Scientist: The target is GDP-mannose pyrophosphatase from Planctomycetota.

Target sequence: MSSSRTSSPDSLFTGNHLELARVGAWEFVRRTKGAGVVGVAGMTPEREVLLVEQLRPPLGAIVIELPAGLVGDEHEETPLEAARRELLEETGYTAPLSHFEWLMAGPSSSGLTNELVDIVRAKDLVKASAGGGVGDERIRVHLVPLVELNPWIHERIDEGMLIDFKVRLLPHFLSEEV

Starting minibinder: MDEVRRITLAAFYKAQGKSKEEIEKIREELKEFVRKELANKPKQAEVQLRVVDKMFDDLLNNKDFYFYY

A model of the two together, with the target as the first chain:
């Protein structure tokens, strides 16, 4: 006899990082750690945006993305603190925390997961460390003048890379109307 | 490119758990397929060959997968 509790979803399978869960008839994926996800819309004083290039093995492809990572997966932190930390780790760029501003949150793929992504705008970024990424060169960092973003993206598509949708949204995220 | 990516993934899954020699053979067969299939698109071939080498290098070096967002 199954017994219903209203405090949490049923777990159908739990991996090391992801869980397949269900609430009533609705199956979805959620993360096993962390309090959320942050993506960084970052720009240097020269109006260059920061993008990362990553191999995504499940896609068999190189993907152009915003710097991004989990919030609170190792210790307690705010989304702004996580954005600053992830940006520095992945790109070597940073600024004082006061240069980081929460803009919005939205679903990453609402038919698949309950994940919401916080978008944080970061201004006046400067290089603070010699290397980008964590020690294995899986992340390549690009500085792209904002005015050249669209043709730069088209060249990556012509090379067979995939473009994360949030990259196309950078002009919106970096505009004052947000 | 969707078909090339699909065959890349299939080869990578086939390589899981194989000996080093078998993994290298699968890699080279896949790279030859990529070169042939993308012969008229050299920039796409170059990028996809880099994808293949990175995926198979990670496999051969027994890299612990750690989660990136």
């Amino acid at each position: 006899m199954s017994s219903s509790r209203t405090s949490s979803p049923d777990s159908l399978f739990t991996g090391n990082h992801l869980e397949l869960a269900r609430v009533g008839a609705w199956e979805f994926v959620r993360r096993t750690k962390g309090a959320g996800v942050v993506g960084v819309a970052g720009m240097t004083p020269e109006r260059e945006v920061l993008l990362v290039e990553q191999l995504r093995p499940p896609l068999g492809a190189i993907v152009i993305e915003l710097p991004a990572g989990l919030v609170g997966d190792e210790h307690e932190e705010t989304p702004l603190e996580a954005a600053r930390r992830e940006l520095l780790e992945e790109t070597g760029y940073t600024a004082p925390l006061s240069h980081f501003e929460w803009l919005m949150a939205g679903p990453s793929s609402s038919g698949l997961t309950n994940e919401l992504v916080d978008i944080v705008r970061a201004k006046d970024l400067v290089k603070a460390s010699a290397g980008g990424g964590v020690g294995d060169e899986r992340i390549r960092v690009h500085l792209v003048p904002l005015v050249e973003l669209n043709p730069w993206i088209h060249e990556r598509i012509d090379e067979g890379m995939l473009i994360d949708f949030k990259v196309r949204l950078l002009p919106h995220f970096l505009s004052e109307e947000v | 490119m969707d078909e090339v990516r699909r065959i890349t993934l299939a080869a990578f899954y086939k390589a899981q758990g194989k000996s080093k020699e078998e993994i290298e053979k699968i890699r080279e067969e896949l790279k030859e397929f990529v070169r042939k299939e993308l012969a008229n698109k050299p920039k796409q071939a170059e990028v996809q060959l880099r994808v293949v080498d990175k995926m198979f290098d990670d496999l051969l070096n027994n890299k612990d997968f750690y989660f990136y967002y």

Every structure and binding outcome here is computed rather than measured.

Is the predicted effect of V47W with R50N on affinity positive, negative, or null?

Colleague: Negative. The binder's Val47 rests against the target's Glu159 and Met161, while its Arg50 forms a salt bridge with target Glu53. The variant has no reliable pose. Tryptophan may be too bulky, but the swaps can't be judged separately, and the starting design remains our template.

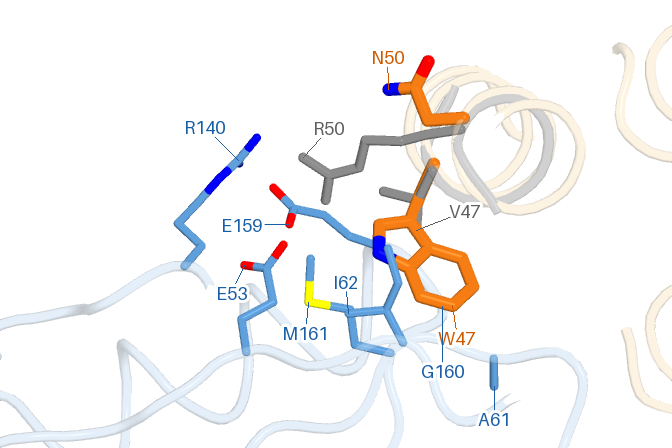
V47W and R50N overlaid on the earlier pose near target Glu53, Glu159 and Met161, with old side chains gray, new ones orange and target residues blue. In every panel, a dashed line is a polar contact in that particular model; only those that persist from model to model count as bonds in the text.

Scientist: Does R5I with Y69L improve predicted binding, or is it a liability?

Colleague: It's a liability. In the template's first helix, Arg5 hydrogen-bonds to the target's Gly160 backbone. Its terminal Tyr69 lies against target residues including Val37, Ala68 and Gly69. The variant can't be placed with confidence; losing either arginine's hydrogen bond or the aromatic ring could matter.

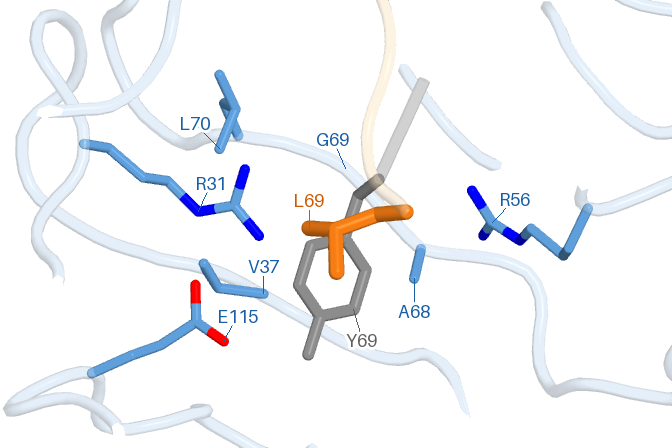
Y69L beside target Val37, Ala68 and Gly69.

Scientist: Does Y13Q with Q44K strengthen the binder's modelled hold on the target?

Colleague: Yes, it does, and both swaps enter the template. Binder position 13 has no lasting contact either way. In the third helix, Lys44 keeps glutamine's contact with target Glu159 and adds Gly160, although binder Arg5 loses its hydrogen bond. Positive charge plausibly suits this acidic patch, but neither swap is isolated.

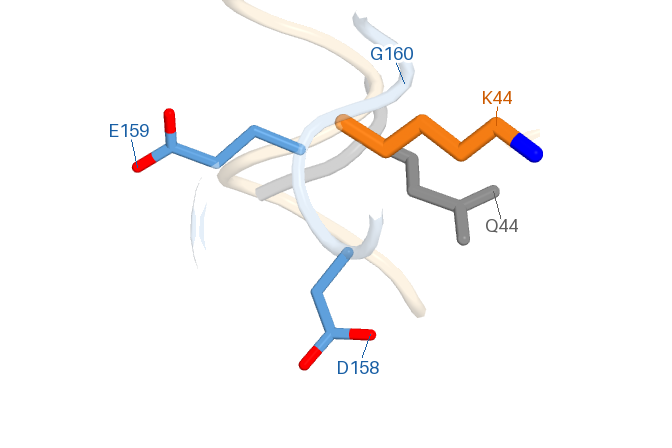
Q44K beside target Asp158, Glu159 and Gly160.

Scientist: Should K43L with K44L be avoided?

Colleague: Yes, predicted binding drops sharply. The template's Lys43 makes a salt bridge with target Glu155, and its Lys44 meets Glu159 and Gly160. No dependable pose emerges with the leucines, perhaps because they offer this acidic surface no complementary charge.

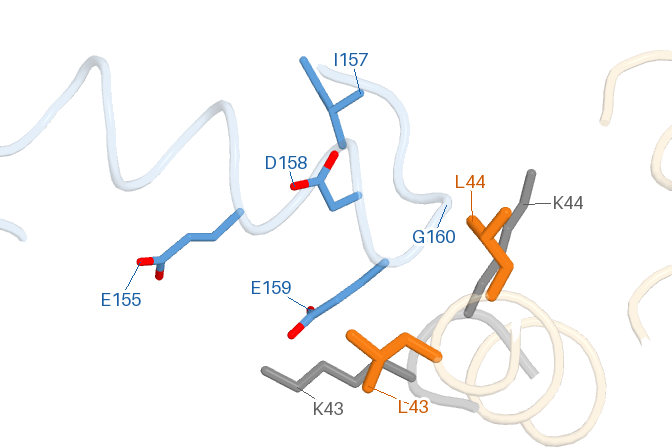
K43L and K44L near target Glu155 and Glu159.

Scientist: Which way does L9V move computed affinity, if at all?

Colleague: Upward, so it joins the template. The binder's Leu9 touches target Pro58, Leu59 and Gly60, while valine mainly meets Leu59. Binder Arg5 regains its hydrogen bond, and Tyr69 gains a backbone one to target Gln54. Some contact with target Leu55 and Ile62 goes, but the smaller side chain may let the helix settle better.

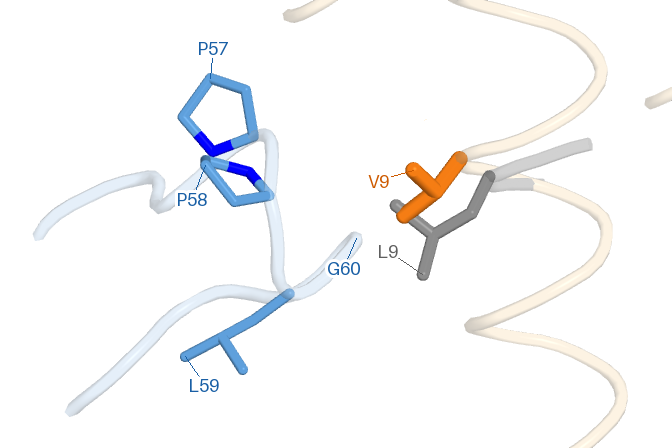
L9V beside target Pro58, Leu59 and Gly60.

Scientist: Is R5A with M55L a help or a liability?

Colleague: A major liability, by prediction. The binder's Ala5 only grazes target Leu59 and Gly60, losing arginine's hold on Gly160 and Leu162. Its Leu55 touches target Leu55 and Pro57 just as methionine does, so I suspect position 5. The template stays.

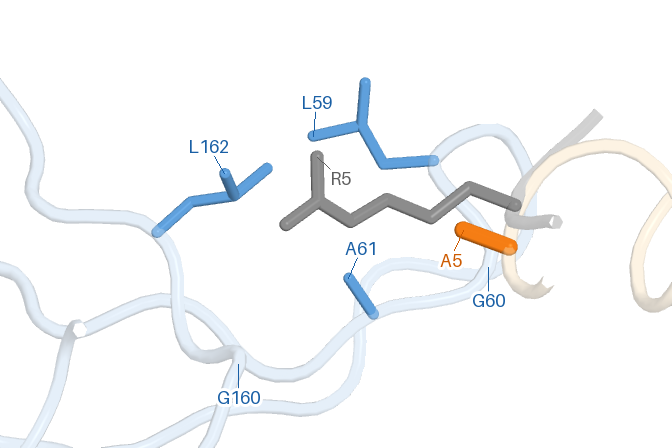
R5A near target Leu59, Gly160 and Leu162.

Scientist: Does K44M tighten the binder's grip?

Colleague: No, modelled binding stays roughly where it is, and we keep lysine. The template's Lys44 now only brushes the target from Ile157 to Gly160. Methionine lies closer against that stretch without benefit, suggesting that this particular charge is dispensable.

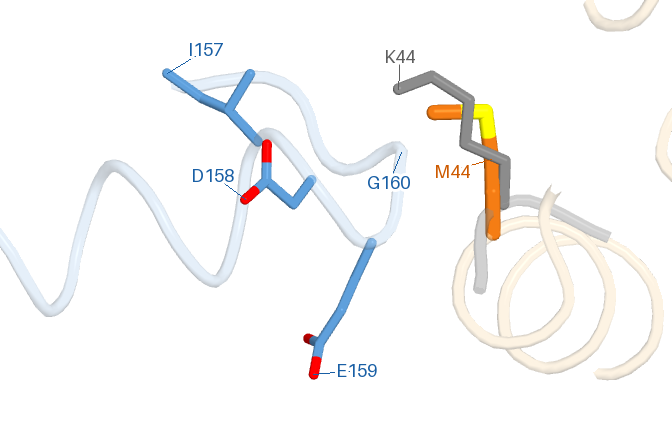
K44M beside target Asp158, Glu159 and Gly160.

Scientist: Is M1E one to avoid?

Colleague: Yes, computed binding falls. The binder's Met1 skims target Gly160, while glutamate finds no stable partner. Binder Tyr68 also loses contact with target Gln54 and Arg138. Repulsion from the acidic patch is possible, but the contacts don't explain that distant change.

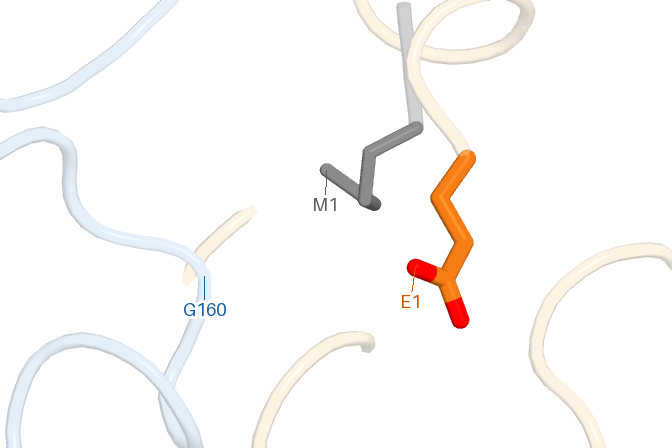
M1E near target Gly160.

Scientist: Is the effect of R5E with Y68W positive, negative, or null?

Colleague: Strongly negative in the predictions. The binder's Glu5 gives up target Gly160 and Leu162 for Ala61. In its tail, Tyr68 contacts target Gln54, Arg56 and Arg138 and hydrogen-bonds to the Leu55 backbone; tryptophan bonds to target His17 instead. Either rearrangement could be responsible.

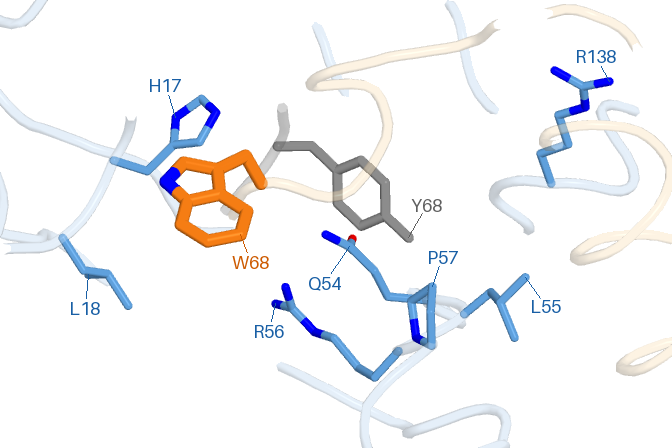
Y68W among target His17, Gln54, Leu55, Arg56 and Arg138.

Scientist: Does R50G improve binding, or hurt it?

Colleague: Neither; it's predicted to be neutral, so arginine stays. Glycine abandons the salt bridge to target Glu53, but also removes a positive charge near target Arg140. Those effects may cancel.

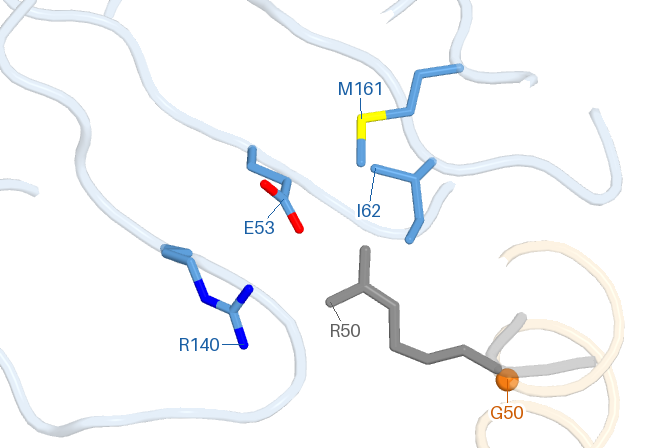
R50G near target Glu53 and Arg140.

Scientist: Does R50Y with F67Y strengthen the hold?

Colleague: No, expected binding is about the same, and neither is kept. The binder's Tyr50 trades the salt bridge for contact with target Ile62. Its Tyr67 leaves phenylalanine's place against target His17, making only glancing contact with Gln54 and Ile139. Position 50 looks tolerant, which casts suspicion back on V47W.

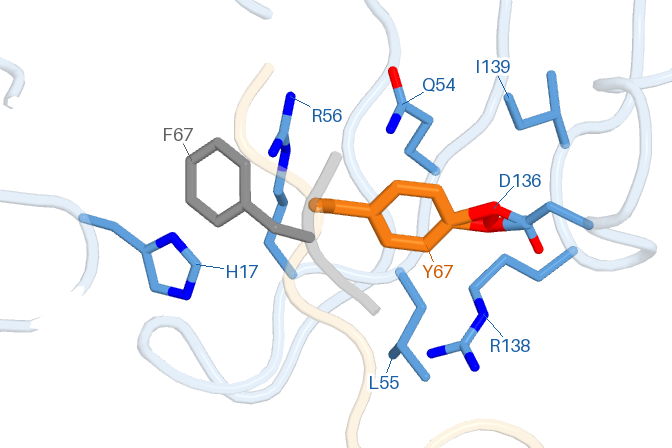
F67Y near target His17, Gln54 and Ile139.

Scientist: Should K44R with Y66N be avoided?

Colleague: Not necessarily; the prediction is neutral, leaving the template unchanged. The binder's Arg44 leans on target Glu159 and Gly160, which lysine only brushes. Its Asn66 reaches target His17, where tyrosine has no steady partner. Binder Asp64 gains a hydrogen bond to His17, but Tyr69 loses its bond to target Gln54, perhaps offsetting the gains.

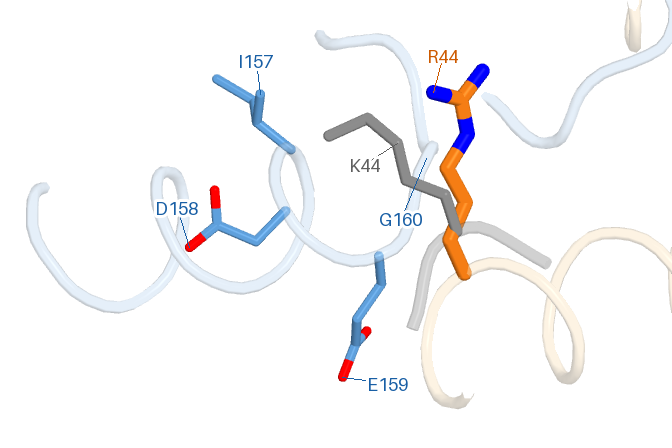
K44R beside target Glu159 and Gly160.

Scientist: What is the effect of K41E with K54M on affinity?

Colleague: Positive, as modelled, and both go into the template. Binder loop position 41 has no persistent contact before or after. The binder's Lys54 sits near target Arg140, a like charge. Methionine removes that repulsion, nestles against target Leu55 and Arg138, and bonds through its backbone to Arg138. That probably outweighs some lost tail contacts, though K41E may contribute.

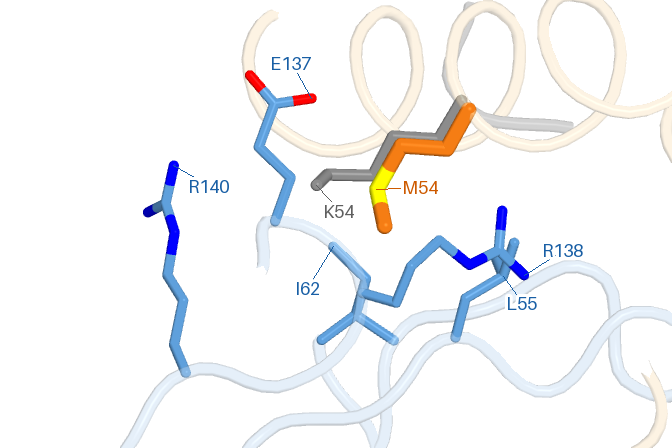
K54M among target Leu55, Arg138 and Arg140.

Scientist: Is D58N with Y66E an improvement or a liability?

Colleague: Neither, in the predictions, so we carry neither forward. The binder's Asn58 loses aspartate's salt bridge to target Arg138, and its Glu66 loses the contact tyrosine now makes with target His17. Binder Tyr69 picks up target Leu70. Neither lost contact appears essential.

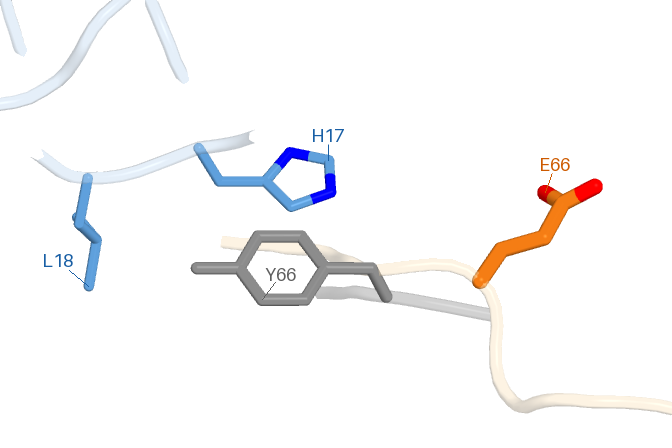
Y66E near target His17 and Leu18.

Scientist: Does M55L alone strengthen binding?

Colleague: No, computed binding hardly moves, and methionine stays. Both hydrophobic side chains cover the target's Leu55 and Pro57. This points to R5A as the cause of the earlier drop, although the template has since changed.

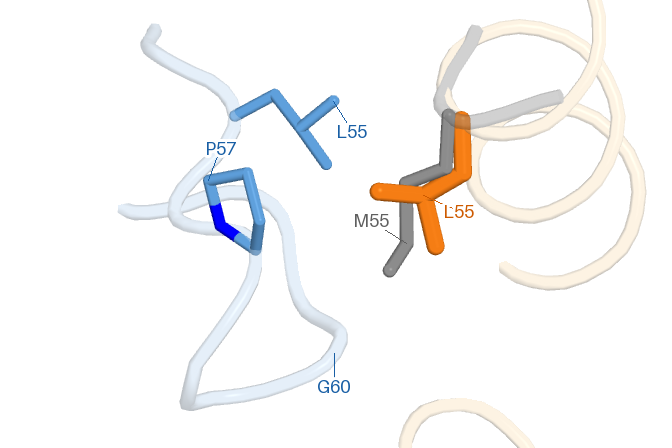
M55L beside target Leu55 and Pro57.

Scientist: Should V9K with Y69R be avoided?

Colleague: Yes, predicted binding falls steeply. The binder's Lys9 presses against target Leu59 and Gly60, which valine touches lightly, and its Val51 loses target Gly60. Binder Tyr69 fits against target Val37, Ala68 and Gly69 and hydrogen-bonds to Arg56 and Lys166. Arginine loses that fit and hovers near target Arg31 and Arg56, where its charge may be unwelcome. Either swap could contribute.

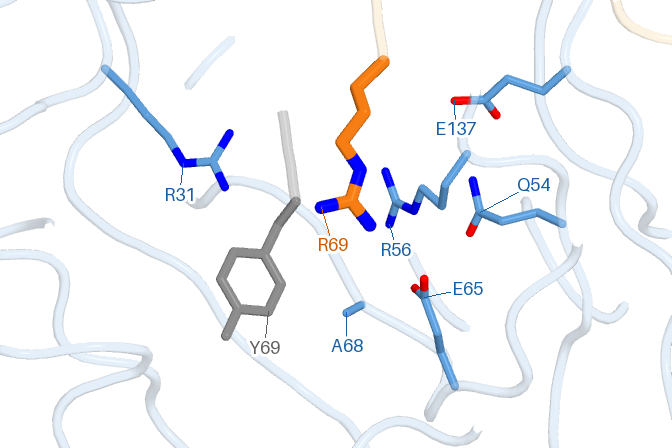
Y69R near target Arg31, Arg56 and Ala68, with the old binder overlaid on the new pose.

Scientist: Which design comes out best overall?

Colleague: The template carrying L9V, Y13Q, K41E, Q44K and K54M. It is predicted to bind far better than the start, with a confidently modelled interface.

Final sequence: MDEVRRITVAAFQKAQGKSKEEIEKIREELKEFVRKELANEPKKAEVQLRVVDMMFDDLLNNKDFYFYY

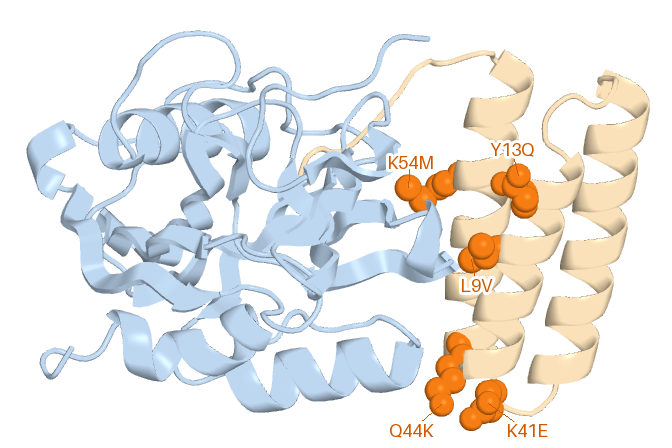
The final complex, with the target pale blue, the binder pale orange and changed side chains as orange spheres.

Scientist: So what does this target want from a binder?

Colleague: The predictions favor arginine at binder position 5, reaching target Gly160, and a small hydrophobic residue at 9. Along the third helix, they favor keeping Lys43 by the acidic patch, with lysine, arginine or methionine at 44. Compact Val47 and Val51 supply packing, and Gln48 bonds to the target's Gly60 backbone, though none of these is varied alone. Methionine at 54 and methionine or leucine at 55 suit the surface around target Leu55, while tyrosines at 68 and 69 appear to anchor the tail. Binder positions 50, 58, 66 and 67 look more forgiving.

They argue against glutamate at position 1 and, since the evidence comes from paired swaps, more tentatively against replacing Arg5 or either terminal tyrosine, adding bulk at 47, putting lysine at 9 or 54, or stripping the charge from both 43 and 44.